# Changing a nanobody against ribosomal protein uS19

The target was uS19, a protein of the small ribosomal subunit, from unclassified Mycoplasmatales. Its site was a mostly helical surface with adjoining loops and strands. Nothing here rests on measurement: all structures and outcomes were computed.

Target sequence: MSRSLKKELFINPKLKKKIDEYNKKIAELLKQGDEQKEIDKIYSNPIKVWSRSSTIYPEMIGFTIEIHKGKGFTKRQITQNMVGHKLGVFSPTRKTGKKGKAGTH

Starting nanobody: EVQLVESGGGLVQTGDSLRLSCAASGSNSYPLFMAWFRQAPGKQRELVARVFGTSDIYYADFAKVRFTISRDTAKQTVYLQMSSLRPEDTAVYYCAVLSGPRLYWGQGTQVTVSS

Predicted structure:
Amino acid sequence: MSRSLKKELFINPKLKKKIDEYNKKIAELLKQGDEQKEIDKIYSNPIKVWSRSSTIYPEMIGFTIEIHKGKGFTKRQITQNMVGHKLGVFSPTRKTGKKGKAGTH
Amino acid sequence: EVQLVESGGGLVQTGDSLRLSCAASGSNSYPLFMAWFRQAPGKQRELVARVFGTSDIYYADFAKVRFTISRDTAKQTVYLQMSSLRPEDTAVYYCAVLSGPRLYWGQGTQVTVSS
Repeated sequence: MSRSLKKELFINPKLKKKIDEYNKKIAELLKQGDEQKEIDKIYSNPIKVWSRSSTIYPEMIGFTIEIHKGKGFTKRQITQNMVGHKLGVFSPTRKTGKKGKAGTH
Repeated sequence: EVQLVESGGGLVQTGDSLRLSCAASGSNSYPLFMAWFRQAPGKQRELVARVFGTSDIYYADFAKVRFTISRDTAKQTVYLQMSSLRPEDTAVYYCAVLSGPRLYWGQGTQVTVSS
């Protein structure tokens, strides 16, 4: 028996609000079309995100996100190829390196 | 990189209609902002209309009544339907897309409205 899986994508509301705010600012800047420097500043302004379970959605493309990873954040610029993935995929919480090999298994 | 191909400009008479088209293509082309600007001789370029996403639309005051912006998201194409054209609408009309973080421009299409 299949569970009725909800296809709703989770997006943290504070993140969505910030993205909507920044996109509105960008839209309001466009008056003569020579505002690229001001637009760049908005896209490069880091947005800190603790919600690793948020899904990356198209309106996020171009923005700079700092994704929480326990101790600190991983900084990523969102690209089209990242859309549909969860933010946490791009900010691994485990360092490469090791646990003692003798203790595994 | 996004590439833009504009079409639909031309010479028309006062009262005529025109429909401008702008198709976006390229390897990272998911433009959330698609817009039309215009620049008349001796004037600053000005926003005519823009659409964000599927339905967030803005018009400059001069365009609100006579112009309609729309997009076909499957084709990544934006349209500007211009009605009741006037000589003061004479300008080069430019398509612009924001494919974050970059704003891309077409080469422009001339619209000339004779009296």

Residues are numbered sequentially along each chain, without an antibody numbering scheme. At the start, the nanobody's first two binding loops, CDR1 and CDR2, lay against target Asn23, Ala27, Pro58, Glu59 and Ile61. The third, CDR3, met target Leu30, Gly33, Gln36 and Tyr43, while the framework held the target loop from Lys31 to Gly33. Each mutant was made from the best design so far and compared with it.

## Arg50Lys and Gly100Ser

With Arg50Lys in CDR2 and Gly100Ser in CDR3, computed binding went down. Arg50 had rested against target Ala27, which lysine only grazed. Ser100 added a hydrogen bond to target Tyr43 and packing against Tyr43 and Ile61. However, framework Phe37 traded target Gln32 and Gly33 for Leu30, and binder Arg45 lost its hydrogen bond to the Gln32 backbone. These losses may have outweighed the gains, though either change could have been responsible. Neither was kept.

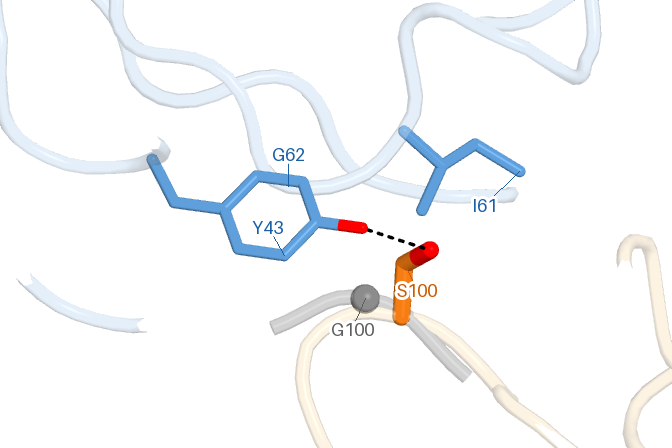
Gly100Ser beside target Tyr43, Ile61 and Gly62, with the old residue gray, the new one orange and the target residues blue. Throughout, dashed lines are the polar contacts of just the one model drawn; only those that persist from model to model count as bonds in the text.

## Tyr30Phe and Phe33Ile

The CDR1 pair Tyr30Phe and Phe33Ile was computed to be favorable. Phe33 had packed against target Ala27 alone, whereas the smaller, branched isoleucine reached Ile26, Ala27 and Leu30, suggesting a closer fit to this nonpolar patch. Without its hydroxyl, residue 30 kept target Pro58 and exchanged Ile61 for Glu59. Binder Leu32 shifted from target Glu59 to Asn23. The credit could not be divided, and both changes entered the best design so far.

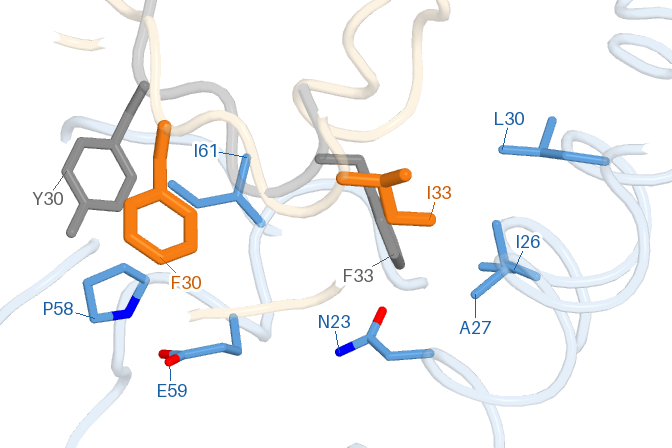
Tyr30Phe and Phe33Ile among target residues including Ile26, Ala27, Leu30, Pro58 and Glu59.

## Asp56Gly

Asp56Gly in CDR2 left computed binding about level. Aspartate had formed a salt bridge with target Lys24, and glycine made no lasting contact. Surface salt bridges often contribute little because water solvates both charges well, which may have applied here. Asp56 was retained.

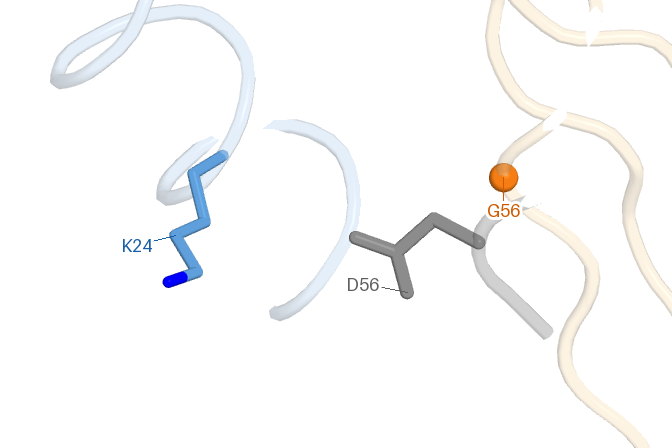
Asp56Gly opposite target Lys24.

## Gly100Thr

Gly100Thr sent computed binding sharply down. Where glycine had only brushed the target, threonine packed against Tyr43 and Ile61 and hydrogen-bonded to the Ile61 backbone. Yet, as in the serine mutant, binder Phe37 and Arg45 lost their hold on the target loop at Gln32 and Gly33. A side chain here may have altered CDR3's shape or nudged the framework away. Glycine stayed.

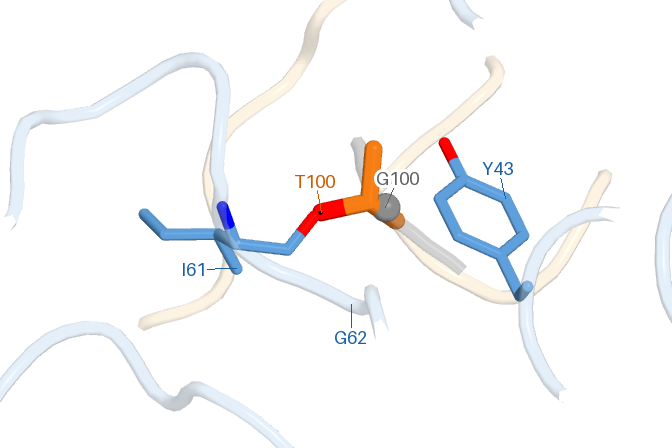
Gly100Thr with target Tyr43, Ile61 and Gly62.

## Gly100Arg and Leu103Trp

Together, Gly100Arg and Leu103Trp were computed to be strongly unfavorable. Leu103 had lain against target Leu30, with its backbone bonded to Gln36. The mutant could not be placed reliably on the target, so its contacts were unknown. Two bulky replacements plausibly crowded CDR3, and both were dropped.

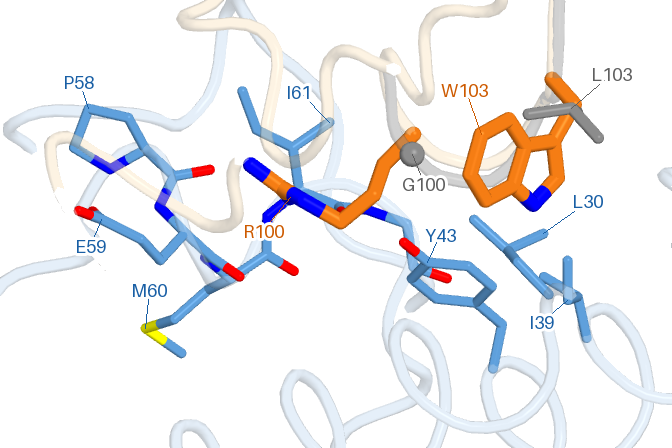
Gly100Arg and Leu103Trp laid onto the earlier pose, near target Leu30, Ile39, Tyr43 and Pro58 through Gly62.

## Phe52Tyr

Phe52Tyr in CDR2 was computed to be roughly neutral. Both rings lay against target Asn23 and Lys24, and the added hydroxyl found no hydrogen-bond partner on the target. Binder Ile33 lost its contact with target Leu30 at no evident net cost. The change was not adopted.

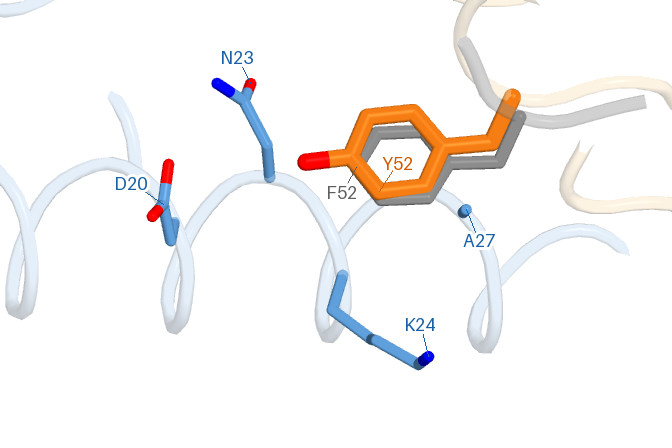
Phe52Tyr beside target Asp20, Asn23, Lys24 and Ala27.

## Gly100Tyr

After Gly100Tyr, computed binding went down steeply. Glycine had sat lightly against target Tyr43, Ile61 and Gly62, and no dependable arrangement of the complex emerged with tyrosine. Taken with the threonine result, this suggested that the position needed glycine's small size or its unusual backbone freedom. The mutant was discarded.

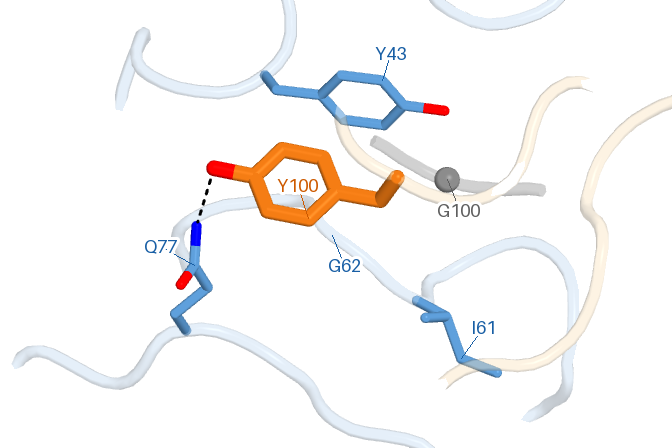
Gly100Tyr with target Tyr43, Ile61, Gly62 and Gln77.

## Ile33Asn and Asp56Glu

Combining Ile33Asn with Asp56Glu was computed to be highly unfavorable, and the mutant's placement was too uncertain to assign contacts. Asparagine put a polar amide where isoleucine had met target Ile26, Ala27 and Leu30, while glutamate preserved the charge that had paired with Lys24. Since removing that charge had mattered little, Ile33Asn was the likelier cause, though it was not tested alone. Neither change was kept.

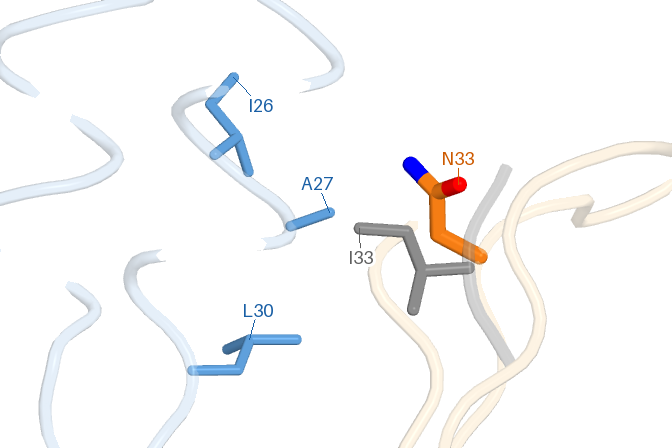
Ile33Asn laid onto the earlier pose, facing target Ile26, Ala27 and Leu30.

## Ile33Met

Ile33Met brought computed binding down. Methionine kept target Leu30 but gave up Ile26 and Ala27, and binder Phe37 and Arg45 lost their contacts with target Gln32. Being nonpolar was apparently not enough, as this patch seemed to suit isoleucine's compact shape better than a long, flexible chain. Ile33 remained.

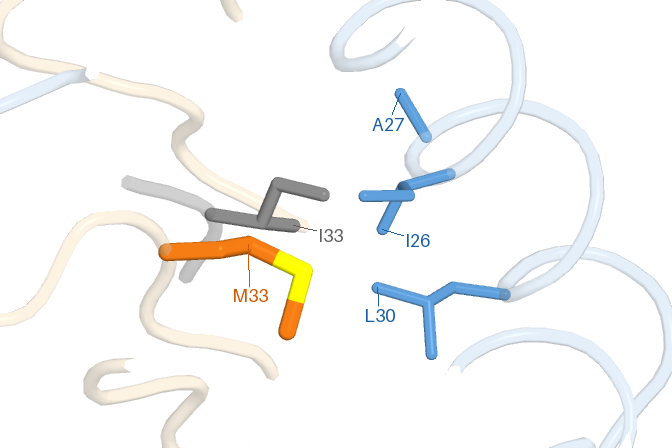
Ile33Met against target Ile26, Ala27 and Leu30.

## Pro101Trp

Pro101Trp in CDR3 was computed to be unfavorable. Tryptophan preserved the backbone hydrogen bond to target Gln36 and the packing against Tyr43 and Gly62, and it also reached Gln77. The backbone of binder Gly100 gained a hydrogen bond to target Tyr43. These contacts did not explain the decline. Proline was retained.

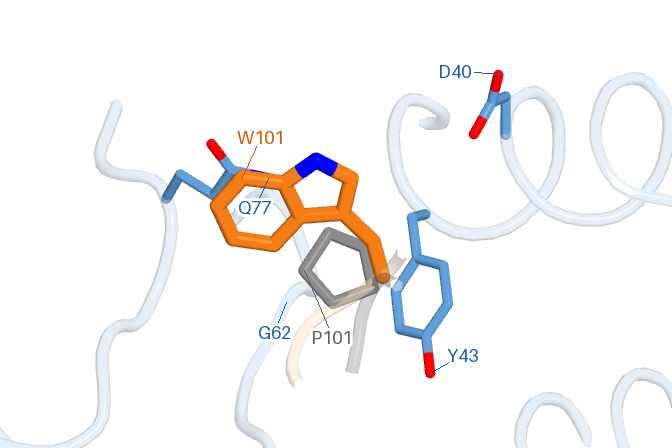
Pro101Trp among target Asp40, Tyr43, Gly62 and Gln77.

## Phe30Lys

With Phe30Lys, computed binding was essentially unchanged. Phenylalanine had covered target Pro58 and Glu59, whereas lysine found no stable partner, despite the negative charge of Glu59. Binder Leu32 picked up that glutamate instead. The ring's packing therefore seemed modest in value or easily replaced. The best design so far kept Phe30.

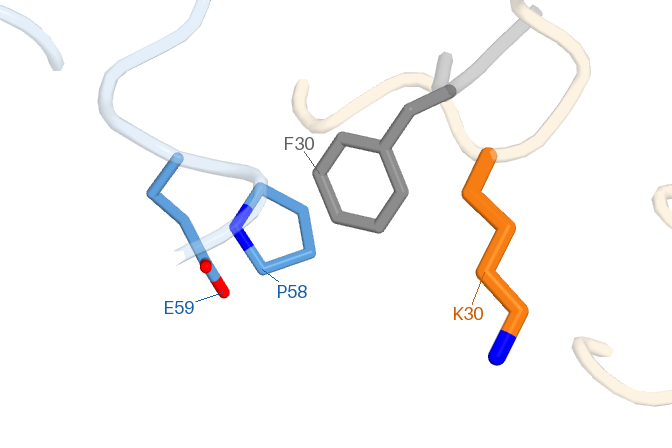
Phe30Lys near target Pro58 and Glu59.

## Leu98Pro

Leu98Pro in CDR3 drove computed binding far down. Leucine had leaned on target Tyr43, and the mutant had no trustworthy bound position. Proline restricts the backbone and removes an amide hydrogen, so it may have distorted the base of the loop. It was not carried forward.

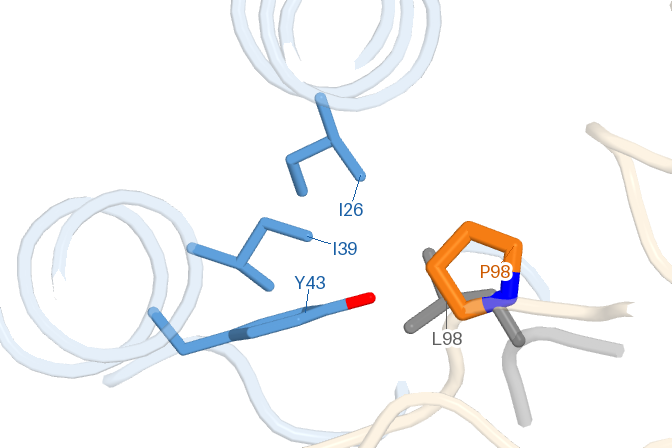
Leu98Pro beside target Ile26, Ile39 and Tyr43.

## Phe52Ile and Leu103Ala

The mutant carrying Phe52Ile and Leu103Ala was computed to be very unfavorable. Residue 52 left target Asn23 and Lys24 for Ala27. Ala103 kept the backbone hydrogen bond to target Gln36 but no longer reached Leu30. Binder Phe37 slid from target Gln32 and Gly33 to Leu30 and Lys31, and binder Arg45 lost its bond to Gln32. Shrinking two nonpolar side chains may have loosened the fit, with the share of each unknown. Both changes were dropped.

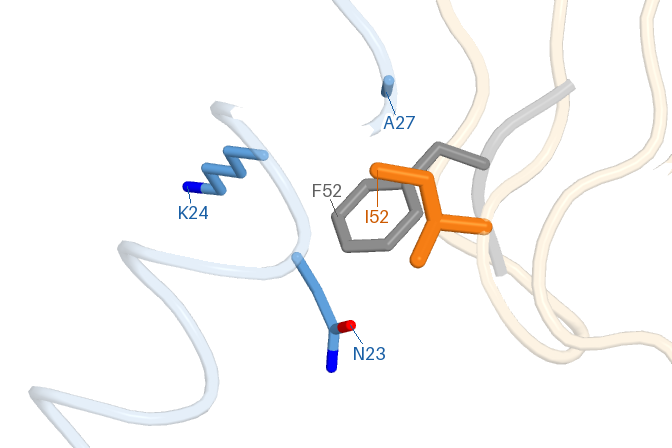
Phe52Ile with target Asn23, Lys24 and Ala27.

## Pro101Asp and Leu103Ile

When Pro101Asp was paired with Leu103Ile, computed binding went down greatly. The original residues had both bonded to target Gln36 through their backbones and between them covered Leu30, Tyr43 and Gly62. The new complex was too uncertain to interpret. Aspartate may have been repelled by target Asp40, or isoleucine's branching may have fitted poorly. The pair was set aside.

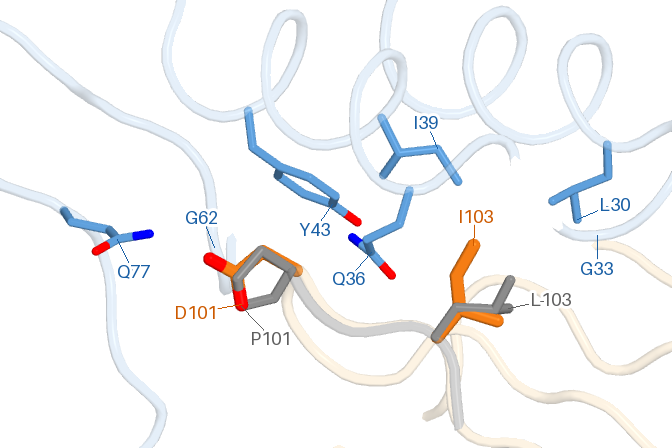
Pro101Asp and Leu103Ile laid onto the earlier pose, near target residues including Leu30, Gln36, Tyr43 and Gly62.

## Pro31Ile and Pro101Arg

With Pro31Ile in CDR1 and Pro101Arg in CDR3, computed binding went up. Arg101 kept proline's contacts, reached target Gln77, and added hydrogen bonds to Ser44 and the backbones of Asp40 and Gly62. A long chain tipped with hydrogen-bond donors is well suited to such oxygen atoms. The backbone of binder Phe30 also bonded to target Gln80, while binder Leu98 left Tyr43. Residue 31 made no persistent contact in either form, but it could have influenced CDR1's shape, so arginine could not take sole credit. This mutant became the best design so far.

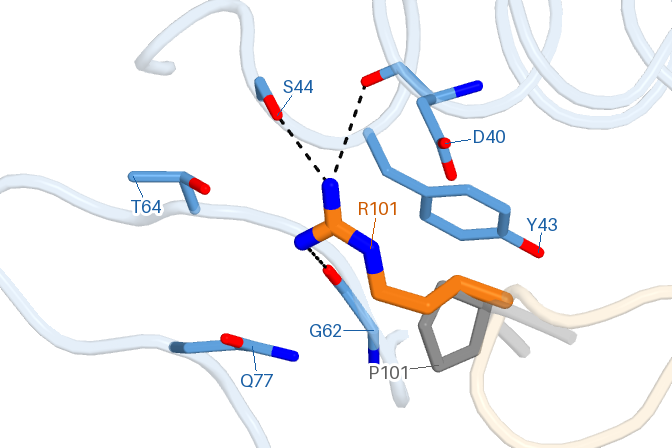
Pro101Arg among target Asp40, Tyr43, Ser44, Gly62, Thr64 and Gln77.

## Ser29Arg and Leu98Ala

Ser29Arg with Leu98Ala was computed to be strongly unfavorable. Ser29 had only skimmed target Gln80, whereas arginine formed a salt bridge with Asp40 and lay against Tyr43. Alanine lost the contact that Leu98 had been making with target Ile39. The whole nanobody sat differently, so the salt bridge belonged to another arrangement and did not simply add to the existing interface. Either change could have prompted the shift, and neither was kept.

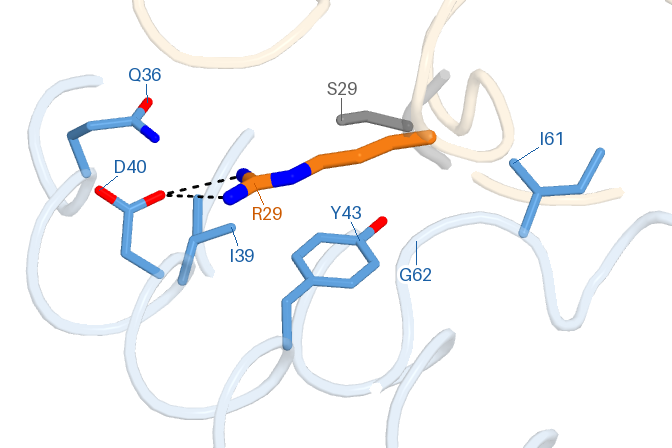
Ser29Arg with the old binder laid onto the new pose, near target residues including Ile39, Asp40 and Tyr43.

## Leu32Thr and Arg101His

Leu32Thr and Arg101His together took computed binding a long way down. Threonine scarcely reached target Asn23, against which leucine had packed. Histidine bonded to target Gln77 but lost arginine's hydrogen bonds to Asp40, Ser44 and Gly62, probably for lack of reach. Framework Arg45 and Leu47 also lost hydrogen bonds to the target backbone at Gly33 and Lys31, respectively. The two effects could not be separated, and Leu32 and Arg101 stayed.

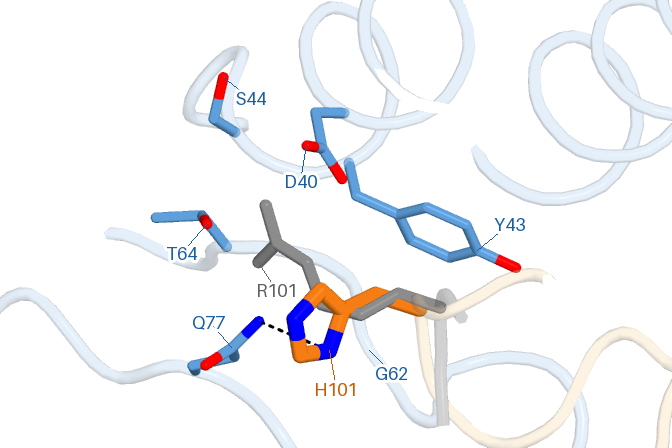
Arg101His among target Asp40, Tyr43, Ser44, Gly62, Thr64 and Gln77.

## Phe52Met

Phe52Met was computed to be favorable. In the best design so far, phenylalanine had packed only against target Asn23, whereas methionine spanned Asn23, Lys24 and Ala27. Binder Phe30 also gained target Ile61. A flexible, unbranched chain probably followed this helix surface better than the aromatic rings or isoleucine, each of which had covered only part of it. The change was kept.

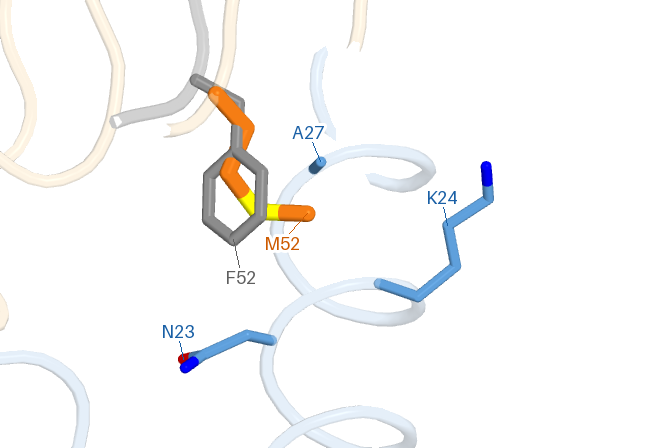
Phe52Met beside target Asn23, Lys24 and Ala27.

## Tyr30Phe, Pro31Ile, Phe33Ile, Phe52Met and Pro101Arg together

The best design overall carried these five changes. Its computed binding was far above that of the starting nanobody, and its interface was predicted with confidence.

Final sequence: EVQLVESGGGLVQTGDSLRLSCAASGSNSFILIMAWFRQAPGKQRELVARVMGTSDIYYADFAKVRFTISRDTAKQTVYLQMSSLRPEDTAVYYCAVLSGRRLYWGQGTQVTVSS

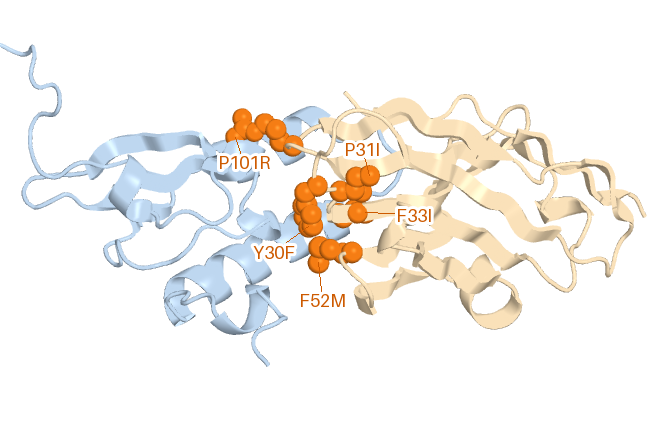
The whole final complex, with the target pale blue, the binder pale orange and the side chains that differ from the start as orange spheres.

## What the predictions favored against uS19

Along target Asn23 to Leu30, the predictions favored nonpolar side chains of particular shapes: compact isoleucine at binder position 33 and flexible methionine at 52, alongside leucines at 32 and 103. Near target Tyr43 and Gly62, they favored glycine at 100 and a long hydrogen-bond donor, arginine, at 101, which arrived together with Ile31. Arginine's partners varied between models, and in the final one it bonded to the backbones of target Tyr43 and Gly62.

The backbones of binder residues 101 and 103 held target Gln36, while framework Phe37, Gln44, Arg45, Leu47 and Trp105 held target Lys31 to Gly33. Losing part of that framework grip repeatedly accompanied lower computed binding, even when new contacts appeared elsewhere. Binder positions 30 and 56 seemed more tolerant.

The predictions argued against a side chain at binder position 100, proline at 98, methionine at 33 and tryptophan at 101. With less certainty, because the evidence came from paired changes, they also argued against a polar residue at 33, aspartate or histidine at 101, and replacing Leu103.